# Reading a minibinder's interface with an EspG family protein

The target, an EspG family protein: MSNTPMAASPLTRAVLEIDEYASGLGWDQPARLFALVDTARLRSQEPSLANQLGLQDEPETTGLTPIEQDEVPTDKPLDEFLATIAWPAAVVGCALTVERLMLPPSAEAQVPQGLSGAKLTKWVAAHPDRQEVRMTVGVLRDGTRDSAVRLREKDASTEVLTGAGLVPGLAEALSATFAE

The starting design, a 94-residue minibinder: GEEDFKSREAYARYLIEEAKRAAREGDTEMMRRYAFEAMALLKYHEDTLSEEERELERELKEFAKENGLEEDLEVMFMLMHSERFYPLGIVPFN

This is the structural model for those sequences.
Amino acid sequence: MSNTPMAASPLTRAVLEIDEYASGLGWDQPARLFALVDTARLRSQEPSLANQLGLQDEPETTGLTPIEQDEVPTDKPLDEFLATIAWPAAVVGCALTVERLMLPPSAEAQVPQGLSGAKLTKWVAAHPDRQEVRMTVGVLRDGTRDSAVRLREKDASTEVLTGAGLVPGLAEALSATFAE
Amino acid sequence: GEEDFKSREAYARYLIEEAKRAAREGDTEMMRRYAFEAMALLKYHEDTLSEEERELERELKEFAKENGLEEDLEVMFMLMHSERFYPLGIVPFN
Repeated sequence: MSNTPMAASPLTRAVLEIDEYASGLGWDQPARLFALVDTARLRSQEPSLANQLGLQDEPETTGLTPIEQDEVPTDKPLDEFLATIAWPAAVVGCALTVERLMLPPSAEAQVPQGLSGAKLTKWVAAHPDRQEVRMTVGVLRDGTRDSAVRLREKDASTEVLTGAGLVPGLAEALSATFAE
Repeated sequence: GEEDFKSREAYARYLIEEAKRAAREGDTEMMRRYAFEAMALLKYHEDTLSEEERELERELKEFAKENGLEEDLEVMFMLMHSERFYPLGIVPFN
């Protein structure tokens, strides 16, 4: 078979690695932010950290290492938090895993006008058609992106939906952390 | 990507044919990625689709039904709807 992702790109592998890590923790987890750094560079320039992460056993692997950041705050909107982030040059990309409640379009049409914040959350949480999703989105400085989405109802290892364009708003917000 | 094709229609057709090829070869993961990329493309531009593109959309929907992708496409539509109206997801926000 000859297609574009015959061998998964480094970004795709990192996104799936983070998705699997999050899956191992189970649901009801806070959002987690990751810096993506070149594995070979990390091993040579940060050997103590590379050893702590178990990377000394992978000398021929070229790729990206996700480095989890401090907890994402829950007392402000995610977009406000992301706007505060600046990455050093060694960070070539970043990724976020986050859980959200979502509604299909038919149920979205039922949302009472003017609901926001906790009232909207409570209304959606009570809706029988609500879906609990985990989204893992990664972006690189060069503009490439990928994502993986799981539904809690279908949390089997083979039920991940992947694609670069699945979560465009979050991908744009993450890309903006590399602006200047 | 799309920029490598004469038109959006040509790109959509390519994606659909690659999904079909992946299905015949039993590569479910690639079948899903191509089909979803095609449907996302057509859904994103739904207000401006030509008649030829609407026919491709119908073809893709029948393909999805035949290959058990309908629930996955509902998830994709939910994500696209959410991103259009709530760019960082609909709930919960703090």

The site centres on target strands that present the hydrophobic side chains of Met102, Val149, Leu151 and Leu161. The binder covers them with Phe36 from helix 2 and with Val75, Met78 and Leu79 from helix 4. Around this patch, binder Arg32, Arg33 and Glu71 form salt bridges with target Glu159, Asp146 and Lys154, respectively.

All structures here are predictions, and each effect comes from a computed assessment of the interface, not from measurement. Each candidate is made from, and compared with, the best design so far.

## 1. Ile90 to Met

Binder Ile90 sits in the loop after helix 4, with no steady target contact. The predicted effect of methionine is negative. The candidate cannot be placed reliably on the target, so contacts offer no explanation.

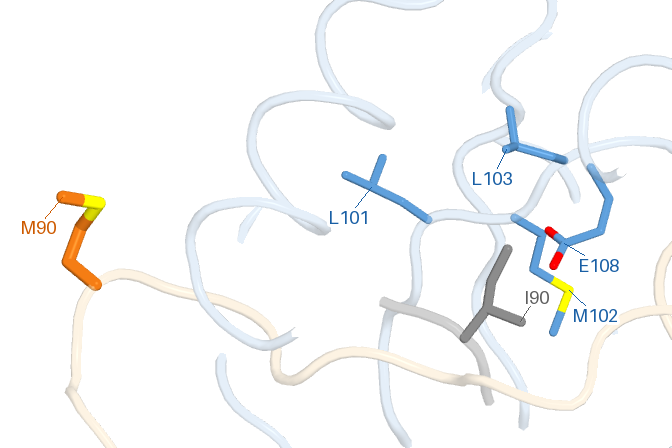
Ile90 to Met, overlaid on the earlier pose near target Leu101 and Leu103, with the old side chain gray, the new one orange and target residues blue. Each close-up shows one of several predicted models, with close polar atoms joined by dashes; the text goes by what most predictions agree on, which may be fewer bonds.

## 2. Glu25 to Trp and Val91 to Met

Neither Glu25 in binder helix 1 nor Val91 in the loop touches the target consistently. Expected affinity stays about the same, and the edits are dropped. Trp25 remains unengaged, while Met91 meets target Arg100 in a shifted pose. Binder His81 and Ile90 also gain hydrogen bonds, a reminder that extra contacts need not improve a design.

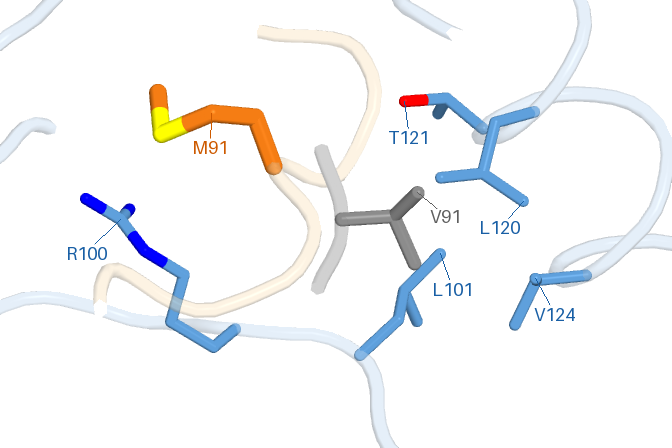
Val91 to Met, with target Arg100, Leu101 and Thr121.

## 3. Tyr86 to Asp

In the binder's loop, Tyr86 rests against target Glu108 and hydrogen-bonds to it. With aspartate, the predicted effect is neutral, and the edit is not kept. The pose shifts, and Asp86 only grazes target Arg100, suggesting that the tyrosine's contacts are dispensable in this design.

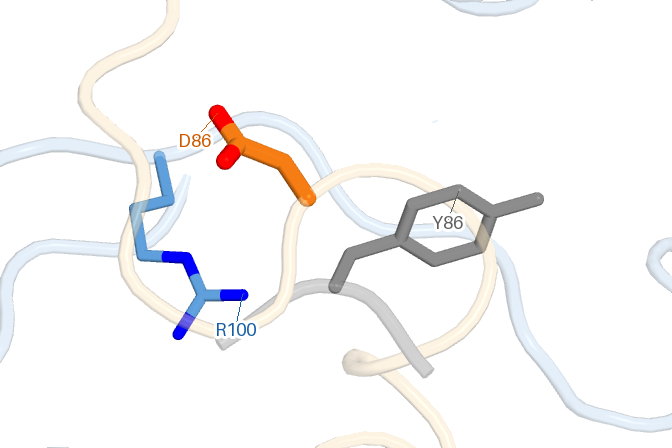
Tyr86 to Asp near target Arg100, with the old binder overlaid on the new pose.

## 4. Met78 to Leu and Ile90 to Val

Met78 in binder helix 4 lies against target Met102, Pro104 and Gln131, whereas loop residue Ile90 has no regular partner. The pair is predicted to destabilize the complex, and no dependable pose emerges. Branched leucine may fit poorly where flexible methionine reaches, but either edit could be responsible.

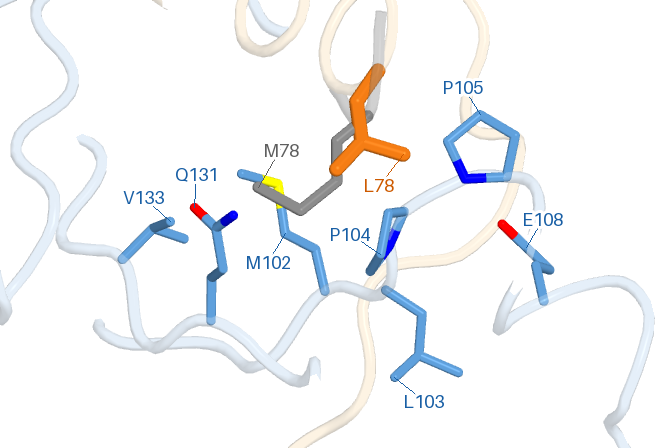
Met78 to Leu, with target Met102, Pro104 and Gln131.

## 5. Tyr86 to Lys and Leu88 to Ala

Both edits fall in the binder's loop, where Tyr86 hydrogen-bonds to target Glu108 and Leu88 brushes target Arg100. Together they are expected to reduce affinity. The new pose is uncertain. Since candidate 3 tolerates losing the tyrosine, the added positive charge or the trimmed leucine seems the likelier cause.

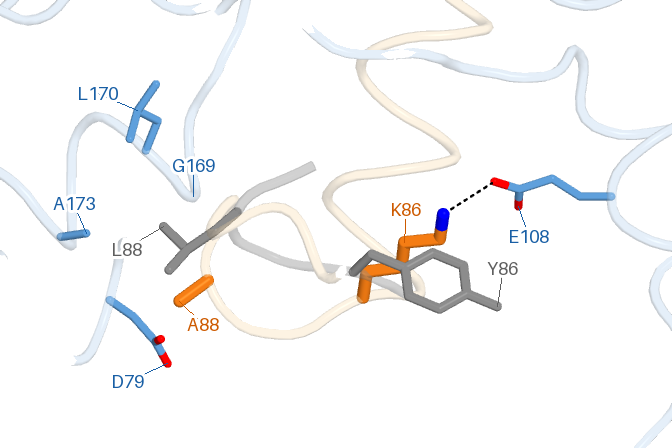
Tyr86 to Lys and Leu88 to Ala, with target Asp79, Glu108 and Leu170.

## 6. Leu79 to Tyr

From helix 4, binder Leu79 presses on target Met102 and Val149. Tyrosine has a negative predicted effect and leaves the binder's placement unresolved. A rigid ring tipped with a hydroxyl is probably too bulky or too polar for this hydrophobic patch.

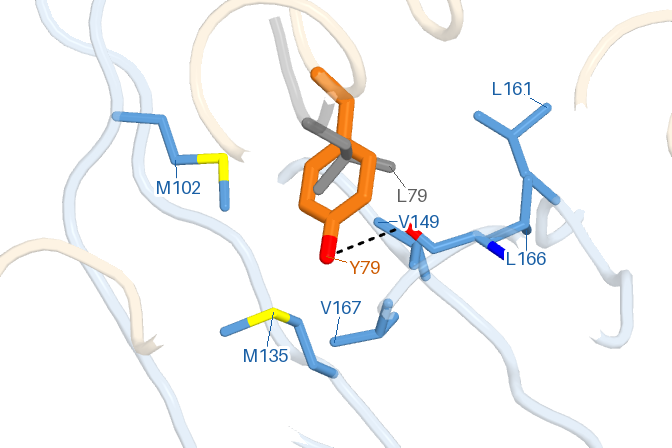
Leu79 to Tyr, among target Met102, Met135, Val149 and Leu166.

## 7. Glu71 to Met and Pro87 to Asn

Glu71 in binder helix 4 forms a salt bridge with target Lys154, while loop residue Pro87 makes no lasting contact. This candidate is predicted to destabilize the complex severely, and it has no trustworthy pose. Methionine cannot keep the charge pair, and losing proline may loosen the loop, but the two effects cannot be separated.

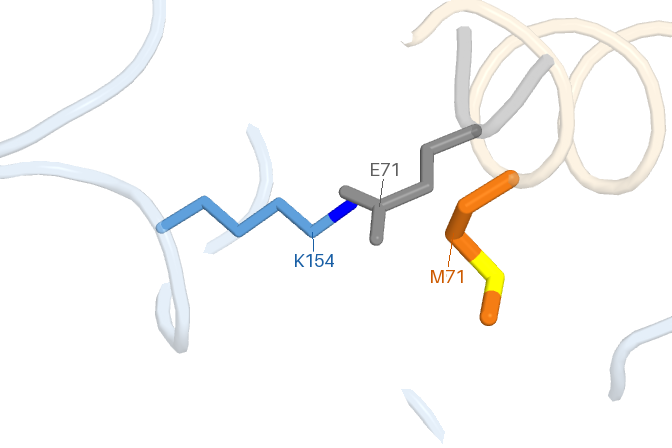
Glu71 to Met, beside target Lys154.

## 8. Glu83 to Arg

Binder Glu83, late in helix 4, has no consistent partner on the target. Reversing its charge is expected to reduce affinity. With the resulting pose in doubt, no particular contact accounts for the loss.

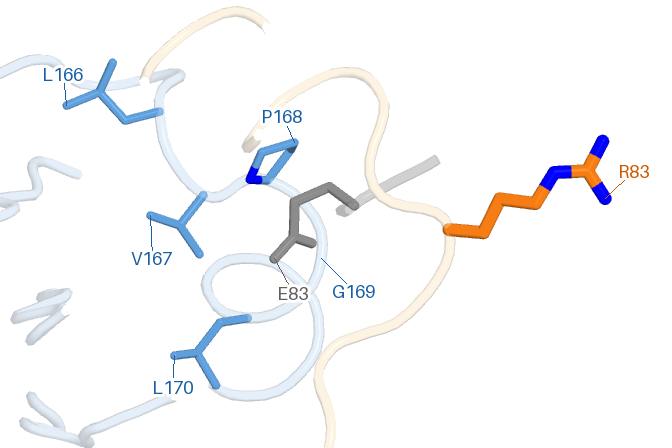
Glu83 to Arg, overlaid on the earlier pose near target Leu166 through Leu170.

## 9. Glu25 to Asn

This edit removes a charge from binder helix 1, where Glu25 does not steadily engage the target. Predicted stability is essentially unchanged, so glutamate stays. The pose moves, but Asn25 finds no partner either, as suits a position outside the interface.

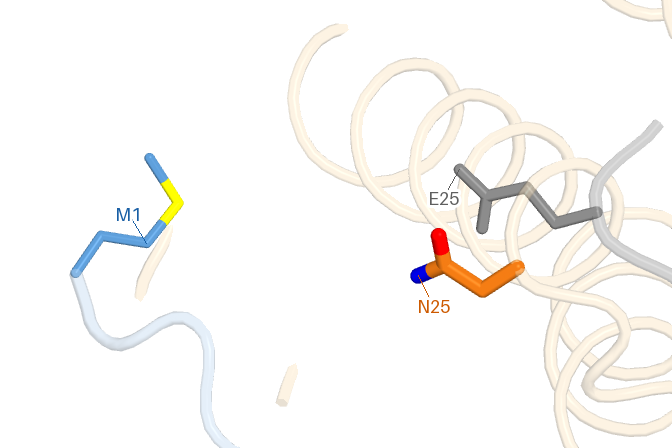
Glu25 to Asn, with target Met1.

## 10. Glu83 to Ile

Here a branched hydrophobic residue replaces binder Glu83, which lacks a steady target contact. The predicted effect is negative, with no reliable placement. Since arginine also fares poorly, the acidic group itself may matter, although the starting contacts do not show why.

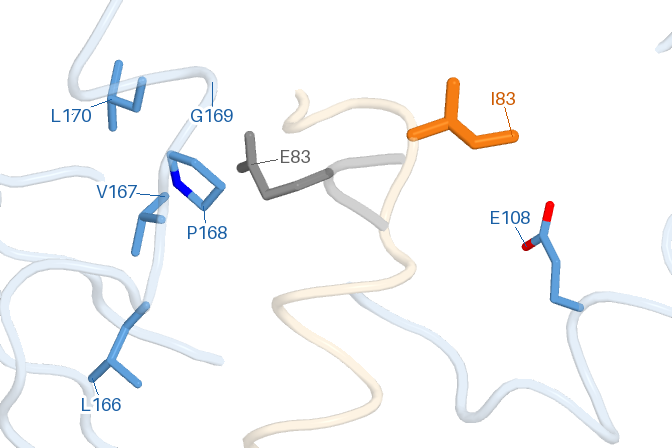
Glu83 to Ile, overlaid on the earlier pose near target Glu108, Pro168 and Gly169.

## 11. Pro92 to Met

Pro92, near the binder's C terminus, holds no persistent contact with the target. Methionine leaves expected affinity about level and is not retained. It reaches target Arg100 in an altered pose, apparently adding little, much like Met91 in candidate 2.

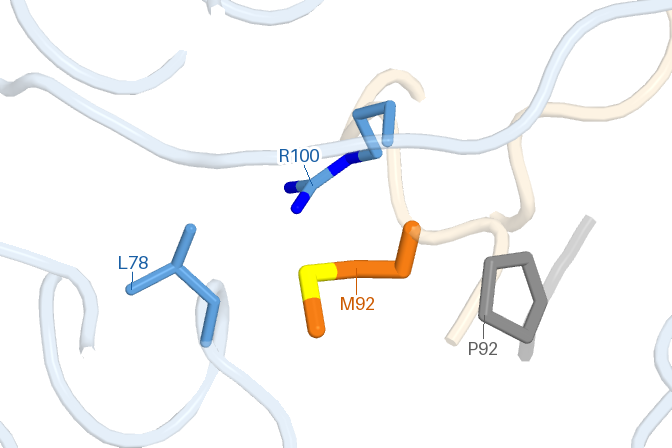
Pro92 to Met near target Leu78 and Arg100, with the old binder overlaid on the new pose.

## 12. Ile90 to Asp

An acid replaces the unengaged Ile90 in the binder's loop. Little change in stability is predicted, and the starting design remains the best design so far. Asp90 is also unengaged; elsewhere, binder Asp72 meets target Leu161 and binder Arg33 loses its hydrogen bond to target Thr162. Why aspartate is tolerated here when methionine is not remains unclear.

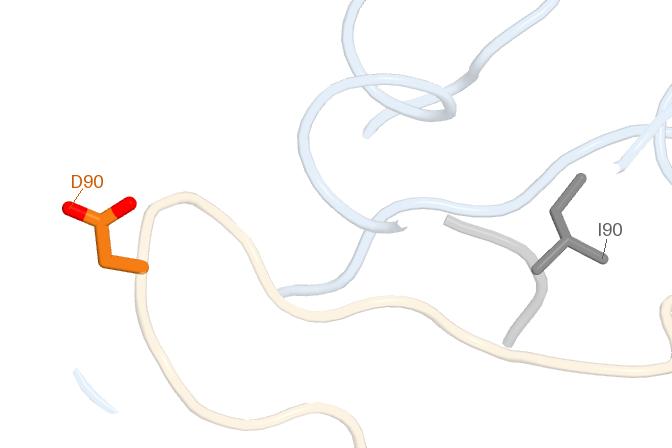
Ile90 to Asp, with the old binder overlaid on the new pose and no target residue near enough to draw.

## 13. Phe36 to Ile

Phe36 in binder helix 2 leans on target Leu161. Isoleucine is expected to enhance affinity greatly, making this the best design so far. Ile36 keeps that contact while the pose shifts: binder Glu37 hydrogen-bonds to the backbone of target Ala164, and binder Tyr44 and Asp72 meet target Pro168 and Leu161, respectively. Binder Arg32 gives up its bond to the backbone of target Val160. In this sequence, the smaller side chain may help helix 2 settle against the target loop.

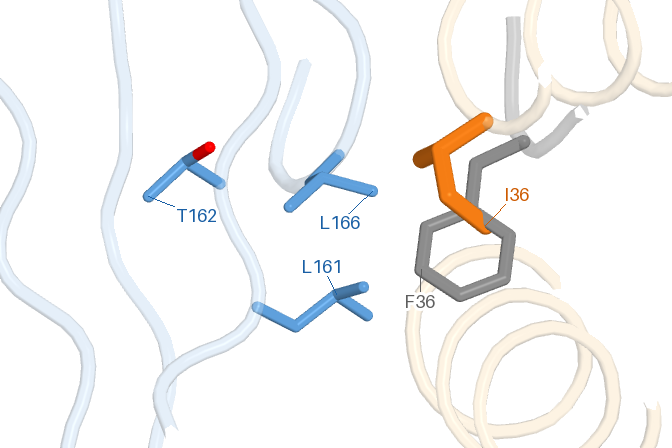
Phe36 to Ile, with target Leu161, Thr162 and Leu166.

## 14. Phe85 to Lys

At the end of binder helix 4, Phe85 only skims target Glu108. The predicted effect of lysine is positive, and it is carried forward with Ile36. Lys85 lies along that glutamate and forms a salt bridge, plausibly suiting an acidic neighbour better than a nonpolar ring does. Binder Glu83 and Tyr86 gain hydrogen bonds to the target's Leu170 backbone and Glu108, respectively, and binder Ile90 pairs backbone to backbone with target Leu101.

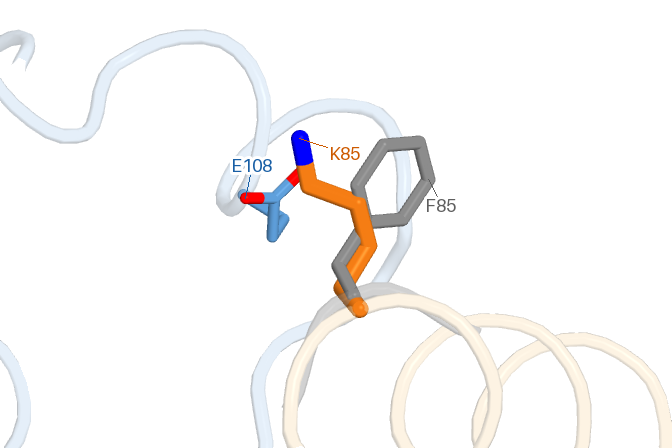
Phe85 to Lys, beside target Glu108.

## 15. Arg33 to Gln

Arg33 in binder helix 2 makes a salt bridge with target Asp146 and a hydrogen bond to target Thr162. Glutamine is predicted to destabilize the complex sharply. Gln33 scarcely reaches the threonine, and binder Glu37 loses its packing against target Gly163. The likely cause is that a shorter, neutral side chain cannot supply the salt bridge.

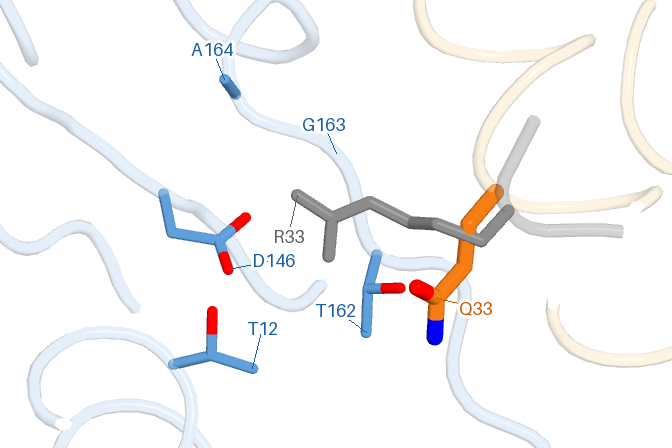
Arg33 to Gln, with target Asp146 and Thr162.

## 16. Leu79 to Met and Leu88 to Gln

Binder Leu79 contacts target Met102 and Val149. Binder Leu88 now touches target Leu78, Asp79 and Leu170, and its backbone hydrogen-bonds to target Arg100. The combined predicted effect is neutral, and neither edit is kept.

Met79 extends its packing to target Val133 and Met135, perhaps flexing where tyrosine cannot. Gln88 keeps the backbone bond and adds hydrogen bonds to target Leu78 and Asp79, but loses packing against both target leucines. Gains and losses may cancel.

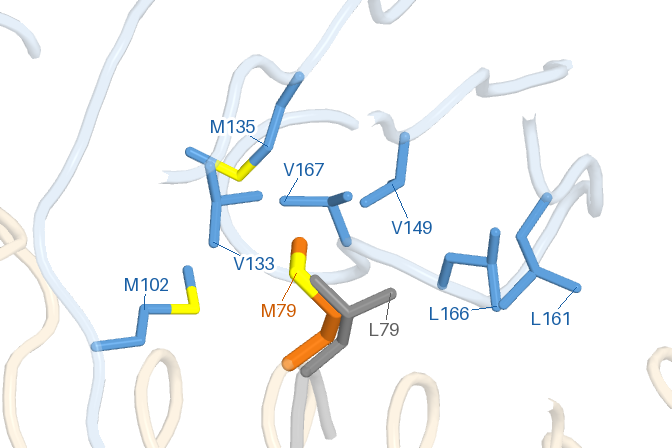
Leu79 to Met, among target Met102, Val133, Met135 and Val149.

## 17. Arg33 to His and Lys85 to Tyr

Binder Arg33 and Lys85 form salt bridges with target Asp146 and Glu108, respectively. Replacing both is expected to reduce affinity greatly. His33 still hydrogen-bonds to target Thr162 and Tyr85 rests on target Glu108, but both bridges vanish, as does binder Glu37's bond to target Ala164. Candidate 15 suggests that losing the arginine could explain much of the decline.

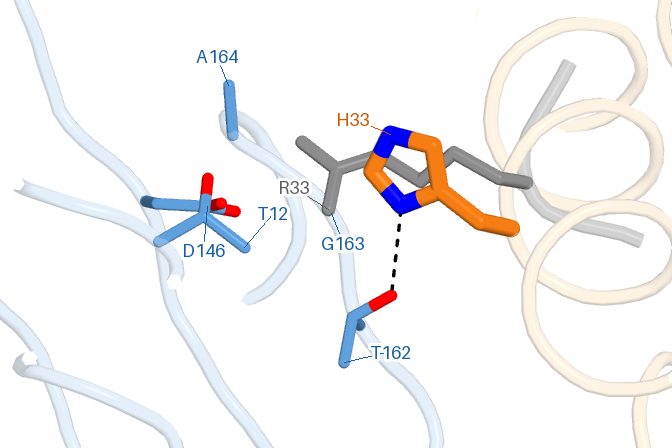
Arg33 to His, with target Asp146, Thr162 and Ala164.

## 18. Ile36 to Phe and Phe77 to Glu

Binder Ile36 sits against target Leu161, while Phe77 in helix 4 lightly touches target Pro105. The pair is predicted to stabilize the complex, and both edits are kept. The new residues retain those contacts. Binder Glu37 gains a hydrogen bond to the backbone of target Gly165 and binder Met80 meets target Leu166, though binder Glu83 loses its bond to target Leu170.

Neither edit can be credited alone. Phenylalanine's return suggests that the advantage of isoleucine may depend on the surrounding sequence.

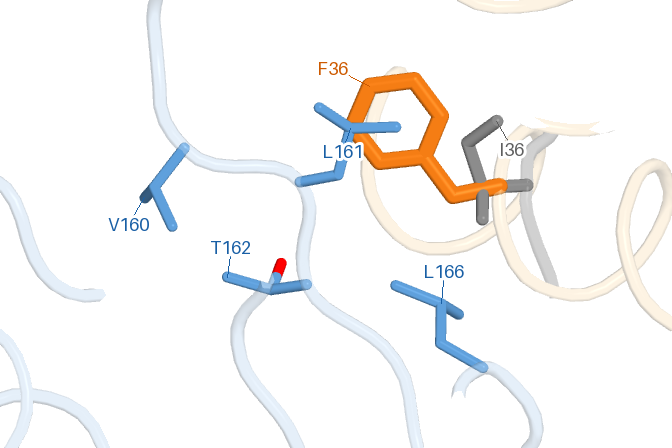
Ile36 to Phe, with target Val160, Leu161 and Leu166.

## What this target wants from a binder

The best design overall: GEEDFKSREAYARYLIEEAKRAAREGDTEMMRRYAFEAMALLKYHEDTLSEEERELERELKEFAKENGLEEDLEVMEMLMHSERKYPLGIVPFN

It differs from the start only by Phe77 to Glu and Phe85 to Lys, yet its predicted affinity is far better and its interface is confidently modelled.

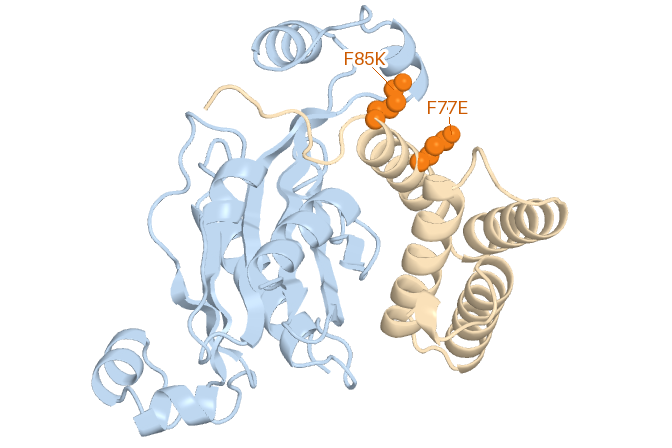
The final complex, with the target pale blue, the binder pale orange and side chains that differ from the start as orange spheres.

The predictions favor a hydrophobic centre, with binder Val75, Met78 and Leu79 covering the target strands, and phenylalanine or isoleucine at position 36, depending on context, against target Leu161. Around it, they favor binder Arg33 opposite target Asp146 and binder Lys85 beside target Glu108, although the latter pair shows packing without a salt bridge in the final model. Binder Glu37 and Glu83 hydrogen-bond to the target's loop backbone, and the binder's own loop lies along target Arg100 and Leu101.

The clearest single edit to avoid is loss of Arg33. The predictions also disfavor tyrosine at binder position 79, arginine or isoleucine at 83 and methionine at 90, while the warnings about changing Glu71, Met78 and Pro87 rest only on paired edits.